# Reading a Helix Against LAMTOR2: What Helps a Small Binder Hold On

## The site and the starting design

The target is a Roadblock/LAMTOR2 domain-containing protein from the yeast *Malassezia*. In better-studied organisms, LAMTOR2 belongs to a complex that helps anchor growth signaling at the lysosome. The binder is a 92-residue minibinder.

Target sequence: MASAVPRPGEAPDEAVQILAHLTQHRQVRGCVTLTTDGRVLWSGGAAFVAGEGEATDALERVVQFVRDMLDVVTRHVDEVEADDELSLLRVRTKKYELLVTPSQKYVLVVMQEPGSG

Starting binder sequence: SAEEFYLIIKVFFLIVYGILHSIDPEFAEKHKDEFADIEKKIEKYREKIKKNPEKLFEKIKDLMEEIINSLDDDPEKALKYMQEIIKIIEEQ

Everything here, structures and binding outcomes alike, is computed from modeled complexes of the two proteins; nothing has been measured.

The target offers three kinds of surface. One is a helix running from Glu14 to Leu22, with a greasy side made by Ala15, Val16, Ile18, Leu19 and Leu22. Another is a set of strands carrying Leu99, Thr101, Tyr106, Leu108 and Val110. Around these lie loops with more polar residues, including His25, Arg26 and Gln27.

The binder is mostly helical. Its helix 1 supplies much of the contact, with Ile8, Val11, Phe12 and Ile15 facing nonpolar target residues. Helix 3 adds Phe57 and Met64, plus a salt bridge from Lys61 to the target's Glu14. Each mutant below is compared with the template, meaning the best design so far.

## The N-terminal loop and the middle of helix 1

The first mutant carries Ser1Asn + Glu4Val, and its predicted consequence is that binding roughly holds. Both residues sit in the loop before helix 1. Ser1 only grazes the target, while Asn1 forms a backbone-to-backbone hydrogen bond with the target's Glu10. Glu4 rests on the target's Ala11; Val4 keeps that contact and adds Tyr106. These look like gains, and the contacts don't explain why they fail to count. The template stays as it was.

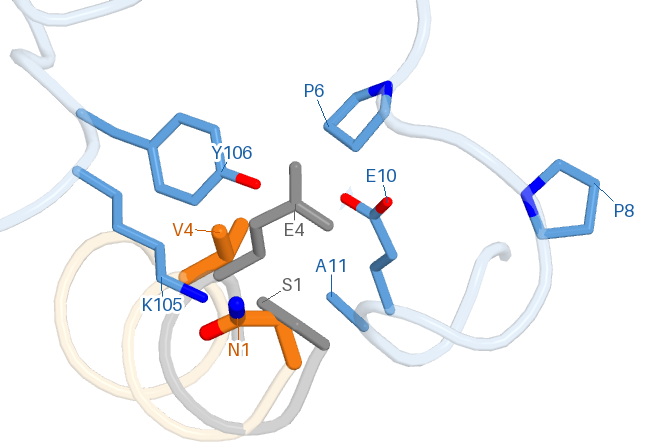
Ser1Asn + Glu4Val near the target's Glu10, Ala11 and Tyr106, with the old side chains in gray, the new ones in orange and the target's residues in blue. Dashes in these pictures mark polar contacts in a single prediction; a bond that most other predictions lack is treated as absent in the text.

Adding Ile15Val to the binder should make binding tighter, according to the model. Position 15 is in the middle of helix 1, where Ile15 packs against the target's Leu22 and Val110. Val15 touches the same two residues. Elsewhere, the binder's Glu3 gains a contact with the target's Gln104 and a hydrogen bond to the backbone of Lys105. The slightly smaller side chain may simply fit better, though the contacts don't settle it. Ile15Val joins the template.

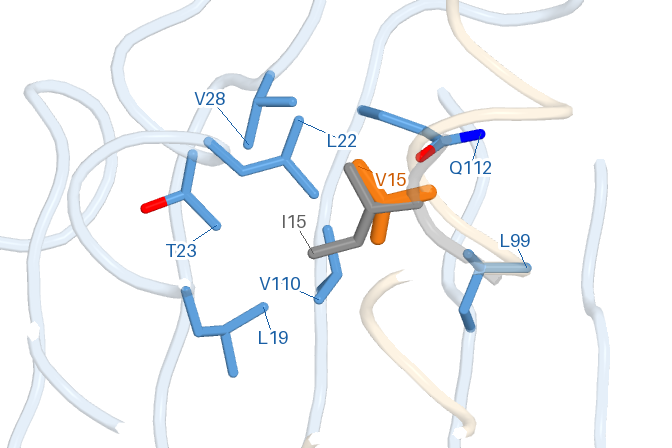
Ile15Val beside the target's Leu22, Leu99 and Val110.

Following Phe12Trp + Met64Tyr, predicted binding to the target is sharply reduced. Phe12 in helix 1 packs on the target's Ile18 and Leu22, and Met64 in helix 3 also meets Ile18. Both replacements keep those contacts, but neighbors lose theirs: the binder's Ile8 leaves Val16, Val16 leaves Leu22, and Ile19 leaves Val28. One inference is that the added bulk disturbs the packing around it, but the pair doesn't show which edit is responsible. The template is unchanged.

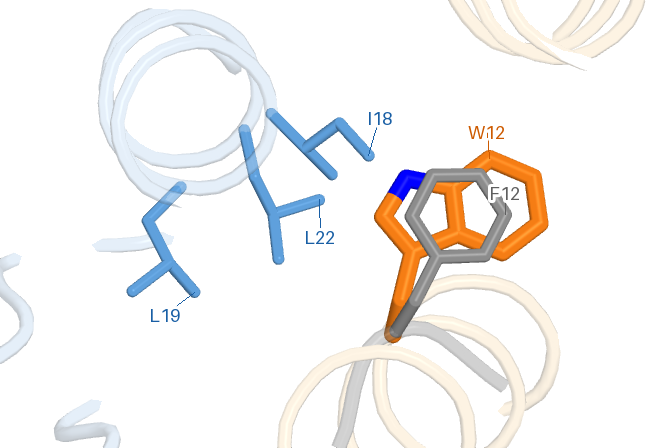
Phe12Trp against the target's Ile18, Leu19 and Leu22.

## Where helix 1 meets the strands

Binding-wise, the Leu14Phe + Glu39Asp variant is predicted to be improved. Leu14, in helix 1, packs only on the target's Leu88. Phe14 reaches Leu88, Leu99, Val100, Thr101, Leu108 and Val110. Glu39, in helix 2, has only a slight contact with Leu88, and Asp39 has no steady one. The binder's Glu3 also switches its hydrogen bond from Ser103 to Tyr106, and the backbone of Gly18 gains one to Gln112. The broad contact of a large aromatic on a nonpolar surface is a plausible reason for the gain, though the edits were tested together. Both enter the template.

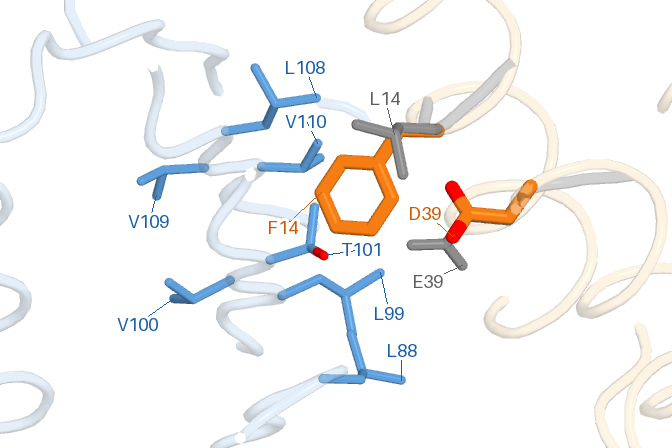
Leu14Phe + Glu39Asp, with the old binder laid onto the new pose, near the target's Leu88, Leu99, Leu108 and Val110.

Variant Phe14Met + Ile19Val is predicted to be strongly affinity-lowering. Met14 keeps only the target's Leu88 and Thr101 from the wide patch under Phe14. Farther along helix 1, Val19 still touches His25 and Gln27 but loses Leu22 and Val28. The hydrogen bonds from Glu3 to Tyr106 and from the backbone of Gly18 to Gln112 also vanish. Lost nonpolar contact at both positions may explain the drop, but their shares can't be separated. The template stays.

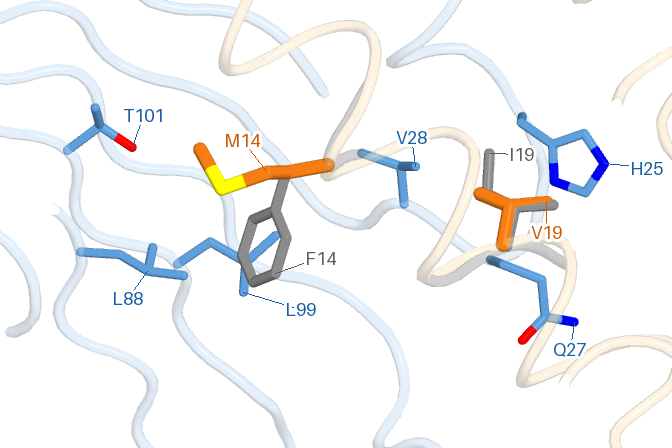
Phe14Met + Ile19Val, with the old binder laid onto the new pose, near the target's His25, Val28, Leu88 and Leu99.

The next mutant pairs Phe14Leu + His21Ile, and the forecast is that binding stays about the same. Leu14 now rests on the target's Leu99, Leu108 and Val110, half of what Phe14 touches. His21, near the end of helix 1, hydrogen-bonds to the target's Arg90 and packs on it; Ile21 only packs. Contacts are lost without a clear penalty, perhaps because Leu14 still covers a nonpolar part of the strands. The template is kept.

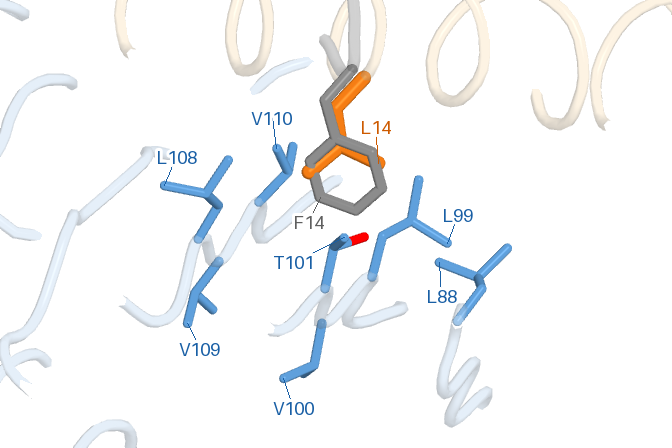
Phe14Leu against the target's Leu88, Leu99, Leu108 and Val110.

Adding Ile8Met + His21Asp should leave binding about as it was, in the model's estimate. Ile8, early in helix 1, packs on the target's Ala15, Val16 and Leu19; Met8 keeps the first two. Asp21 trades a hydrogen bond to Arg90 for a salt bridge, but also lies close to the like-charged Glu97. That attraction and repulsion may partly cancel. The template doesn't change.

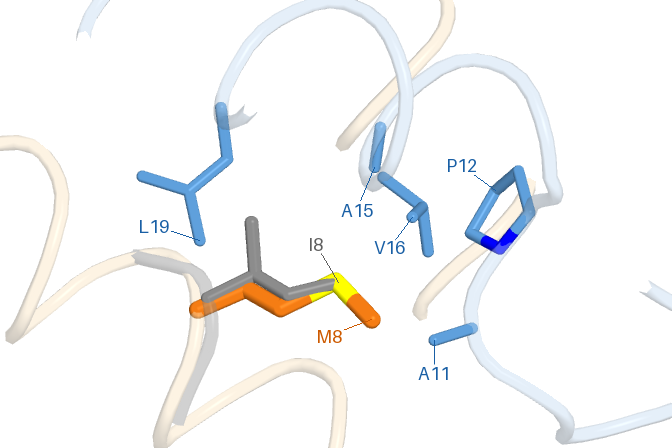
Ile8Met beside the target's Ala15, Val16 and Leu19.

Following Glu3Ser + Tyr17Glu, predicted binding is essentially unaltered. In the N-terminal loop, Glu3 hydrogen-bonds to the target's Tyr106 and packs on it. Ser3 gives that up for a backbone-to-backbone hydrogen bond with Ala11, and the binder's Phe5 gains a similar bond with Gly9. In helix 1, Tyr17 packs on Leu88, while Glu17 has no steady contact. New backbone bonds may offset the losses. The template remains.

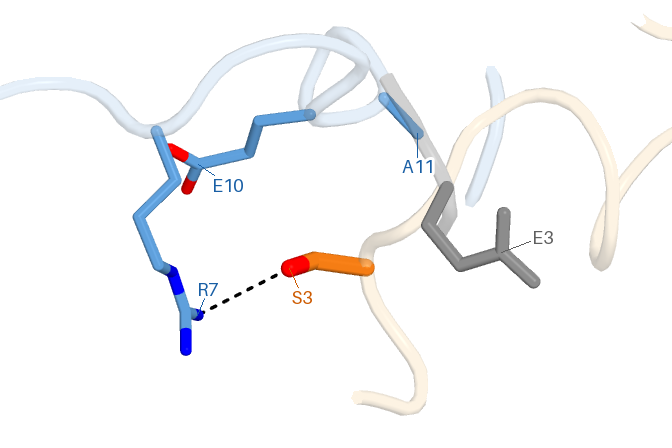
Glu3Ser, with the old binder laid onto the new pose, near the target's Arg7, Glu10 and Ala11.

Binding-wise, the Phe14Ser variant is predicted to be badly impaired. This edit stands alone, so the comparison is clean. Phe14 spreads over six target residues, from Leu88 to Val110, and Ser14 barely reaches Thr101. A small polar side chain can't replace that nonpolar contact, which is the likely reason for the fall. Phe14 stays in the template.

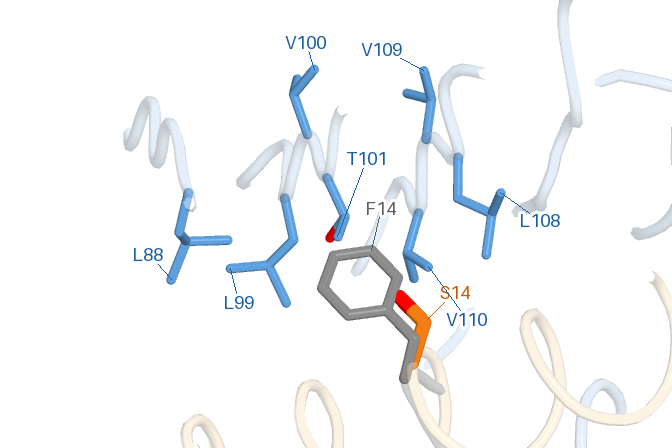
Phe14Ser against the target's Leu88, Leu99, Thr101 and Leu108.

## From the N-terminal loop to helix 3

Variant Glu3Met + His21Ser is predicted to be affinity-enhancing. Glu3 hydrogen-bonds to the target's Tyr106; Met3 instead packs on Thr33 and Trp42 and pairs its backbone with that of Ala11. Ser21 keeps the hydrogen bond to Arg90 but loses the packing. Phe5 gains a backbone pairing with Gly9, Ile8 touches Ala11, and Phe12 reaches Leu19. A nonpolar side chain beside Trp42 is a reasonable source of the gain, but the edits aren't separated. Both are carried forward.

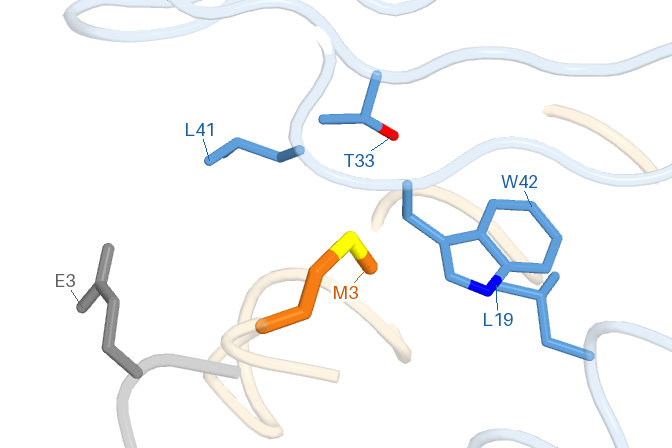
Glu3Met, with the old binder laid onto the new pose, near the target's Leu19, Thr33, Leu41 and Trp42.

With Glu54Gln + Lys61Phe, both in helix 3, the prediction is that binding worsens. Gln54 still packs on the target's Pro12, as Glu54 does. Lys61 makes a salt bridge with Glu14, whereas Phe61 only brushes Ile18. Losing a charge partner for Glu14 is the likelier cause, though the edits come as a pair. Neither is kept.

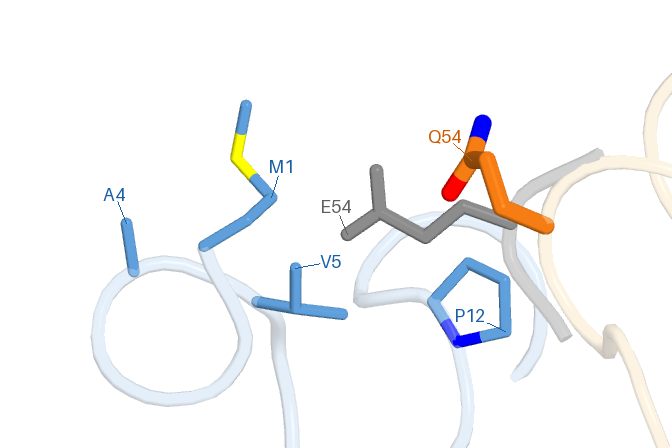
Glu54Gln beside the target's Val5 and Pro12.

Adding Glu4Asp + Phe14Leu to the binder should make binding no different, to a close approximation. Glu4 makes only faint loop contacts, and the shorter Asp4 makes fewer. Leu14 again keeps the target's Leu99, Leu108 and Val110 while giving up Leu88, Val100 and Thr101. The nonpolar contact that remains may be enough to hold the prediction level. The template stands.

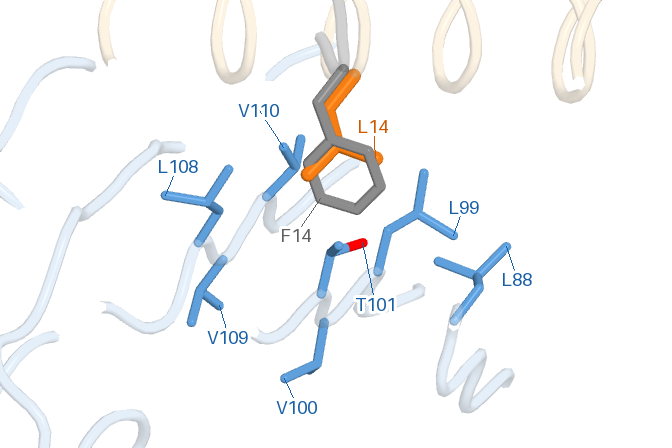
Phe14Leu, tested with Glu4Asp, against the target's Leu99, Leu108 and Val110.

Following Phe14Glu + Glu54Arg, binding to the target is predicted to be greatly reduced. Glu14 barely touches Thr101 where Phe14 covers six residues. In helix 3, Arg54 loses the contact with the target's Pro12. Placing a charge against a nonpolar surface is probably costly, although Glu54Arg may contribute. The template is retained.

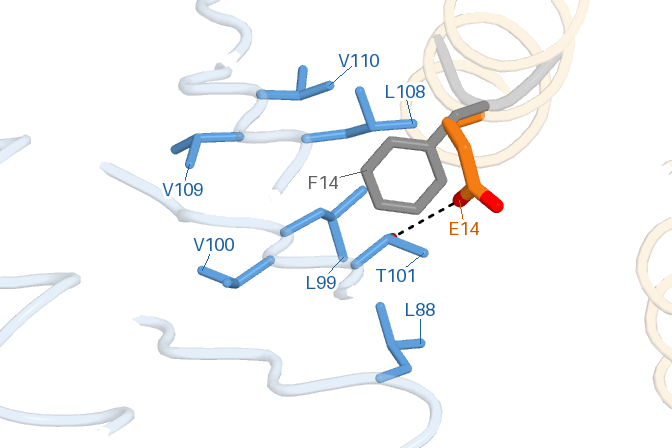
Phe14Glu against the target's Leu88, Leu99, Leu108 and Val110.

## Both ends of helix 1, and its neighbors

Binding-wise, the Ile8Asn + Phe12Leu variant is predicted to be severely impaired. Ile8 packs on the target's Ala11, Ala15, Val16 and Leu19; Asn8 keeps only Leu19. Phe12 touches Ile18, Leu19 and Leu22, and Leu12 likewise keeps only Leu19. Met3 also leaves Thr33 and Trp42. A polar residue and a smaller one both suit this greasy helix poorly, though their effects are joined. The template holds.

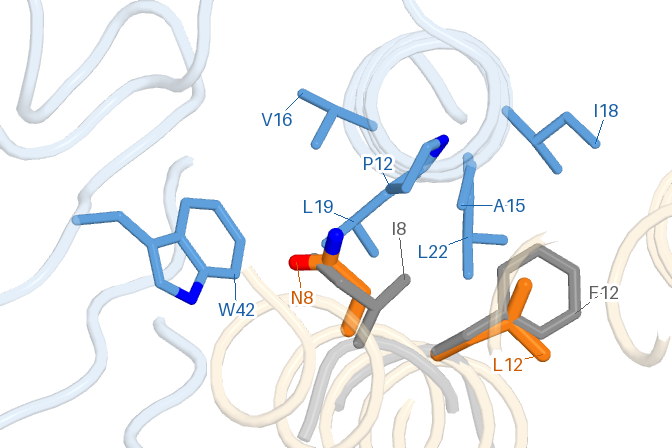
Ile8Asn + Phe12Leu against the target's Ala15, Val16, Ile18, Leu19 and Leu22.

Variant Gly18Ala + Asp72Glu is predicted to be close to affinity-preserving. Ala18, in helix 1, keeps its backbone hydrogen bond to the target's Gln112 and adds packing on Val110. Glu72, in the loop after helix 3, keeps the hydrogen bond to His25 and the salt bridge with Arg26. Since the main contacts survive, a level result is unsurprising. The template is unaltered.

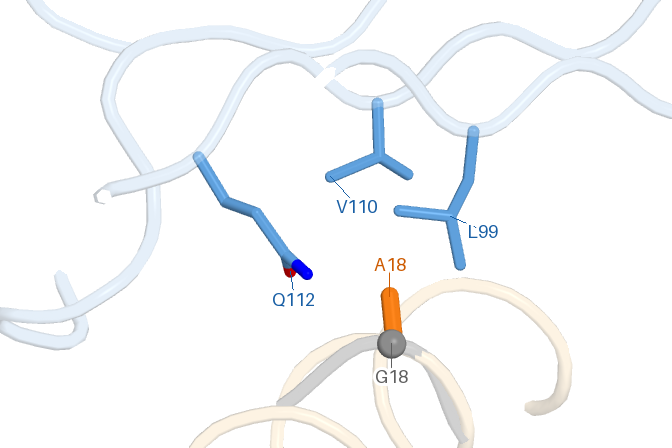
Gly18Ala near the target's Leu99, Val110 and Gln112.

Tested by itself, Asp72Glu also leaves predicted binding about where it was. Glu72 makes the same hydrogen bond to the target's His25 and the same salt bridge with Arg26. The two acids carry the same charge, which probably explains why they are interchangeable here. Asp72 remains in the template.

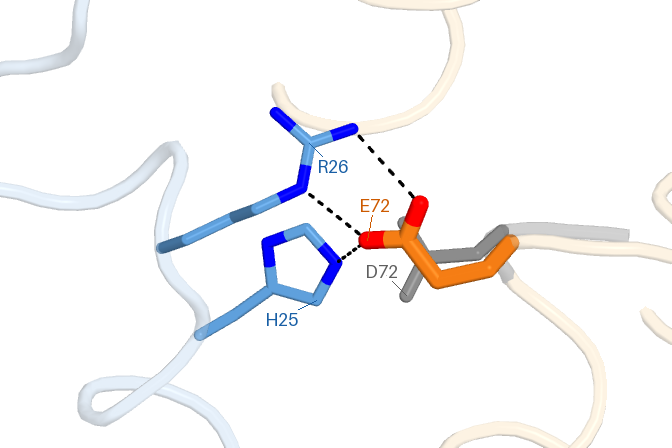
Asp72Glu beside the target's His25 and Arg26.

Adding Glu43Phe + Phe57Leu should make binding neither clearly tighter nor weaker, the model suggests. In helix 2, Phe43 packs on the target's Gln104, which Glu43 only grazes. In helix 3, Leu57 keeps Pro12, Glu14 and Ala15 but loses Ile18. The gain and loss may balance. The template is not replaced.

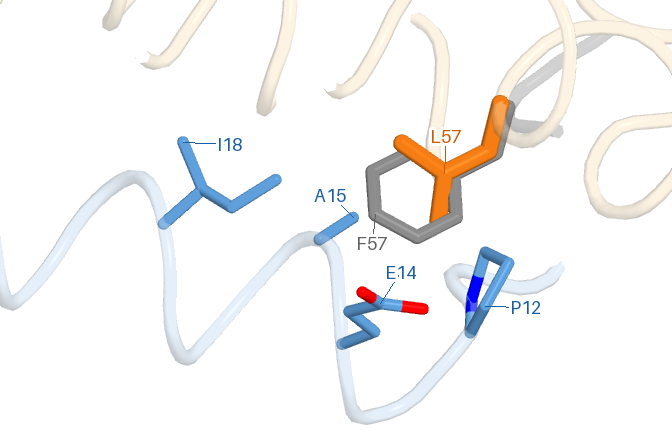
Phe57Leu against the target's Pro12, Glu14, Ala15 and Ile18.

The overall best is therefore the Glu3Met + His21Ser mutant, which also carries Ile15Val, Leu14Phe and Glu39Asp. Its predicted binding is far better than that of the starting design.

Final binder sequence: SAMEFYLIIKVFFFVVYGILSSIDPEFAEKHKDEFADIDKKIEKYREKIKKNPEKLFEKIKDLMEEIINSLDDDPEKALKYMQEIIKIIEEQ

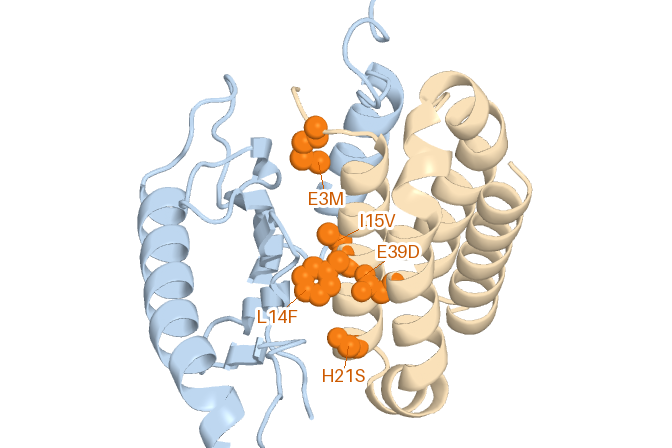
The whole final complex, with the target in pale blue, the binder in pale orange and the side chains that differ from the start as orange spheres.

## What this target wants from a binder

The predictions favor a helix 1 with an unbroken nonpolar face. Position 14 is the clearest case. Phe covers the strand surface most widely, and Leu holds up in two paired tests. Ser alone is sharply worse, and Glu and Met fall just as hard in pairs. Position 15 favors Val over Ile, a result from a single edit.

Against the target's helix, positions 8 and 12 call for nonpolar side chains. Met at 8 is tolerated in a pair, while the pair with Asn8 and Leu12 fails badly. Phe is the safest choice at 12, since Trp also appears in a failing pair.

At the edges, charge matters where it has a partner. Lys61 suits the target's Glu14, and an acid at 72, whether Asp or Glu, suits His25 and Arg26. Position 21 near Arg90 is forgiving: Ile, Asp and Ser all appear in mutants that hold or improve. Met at 3 looks promising beside Trp42, but its benefit is not separated from that of Ser21.

What to avoid, on these predictions, is a polar or charged side chain facing the strands at 14, extra bulk at 12 without checking its neighbors, and the loss of Lys61's charge.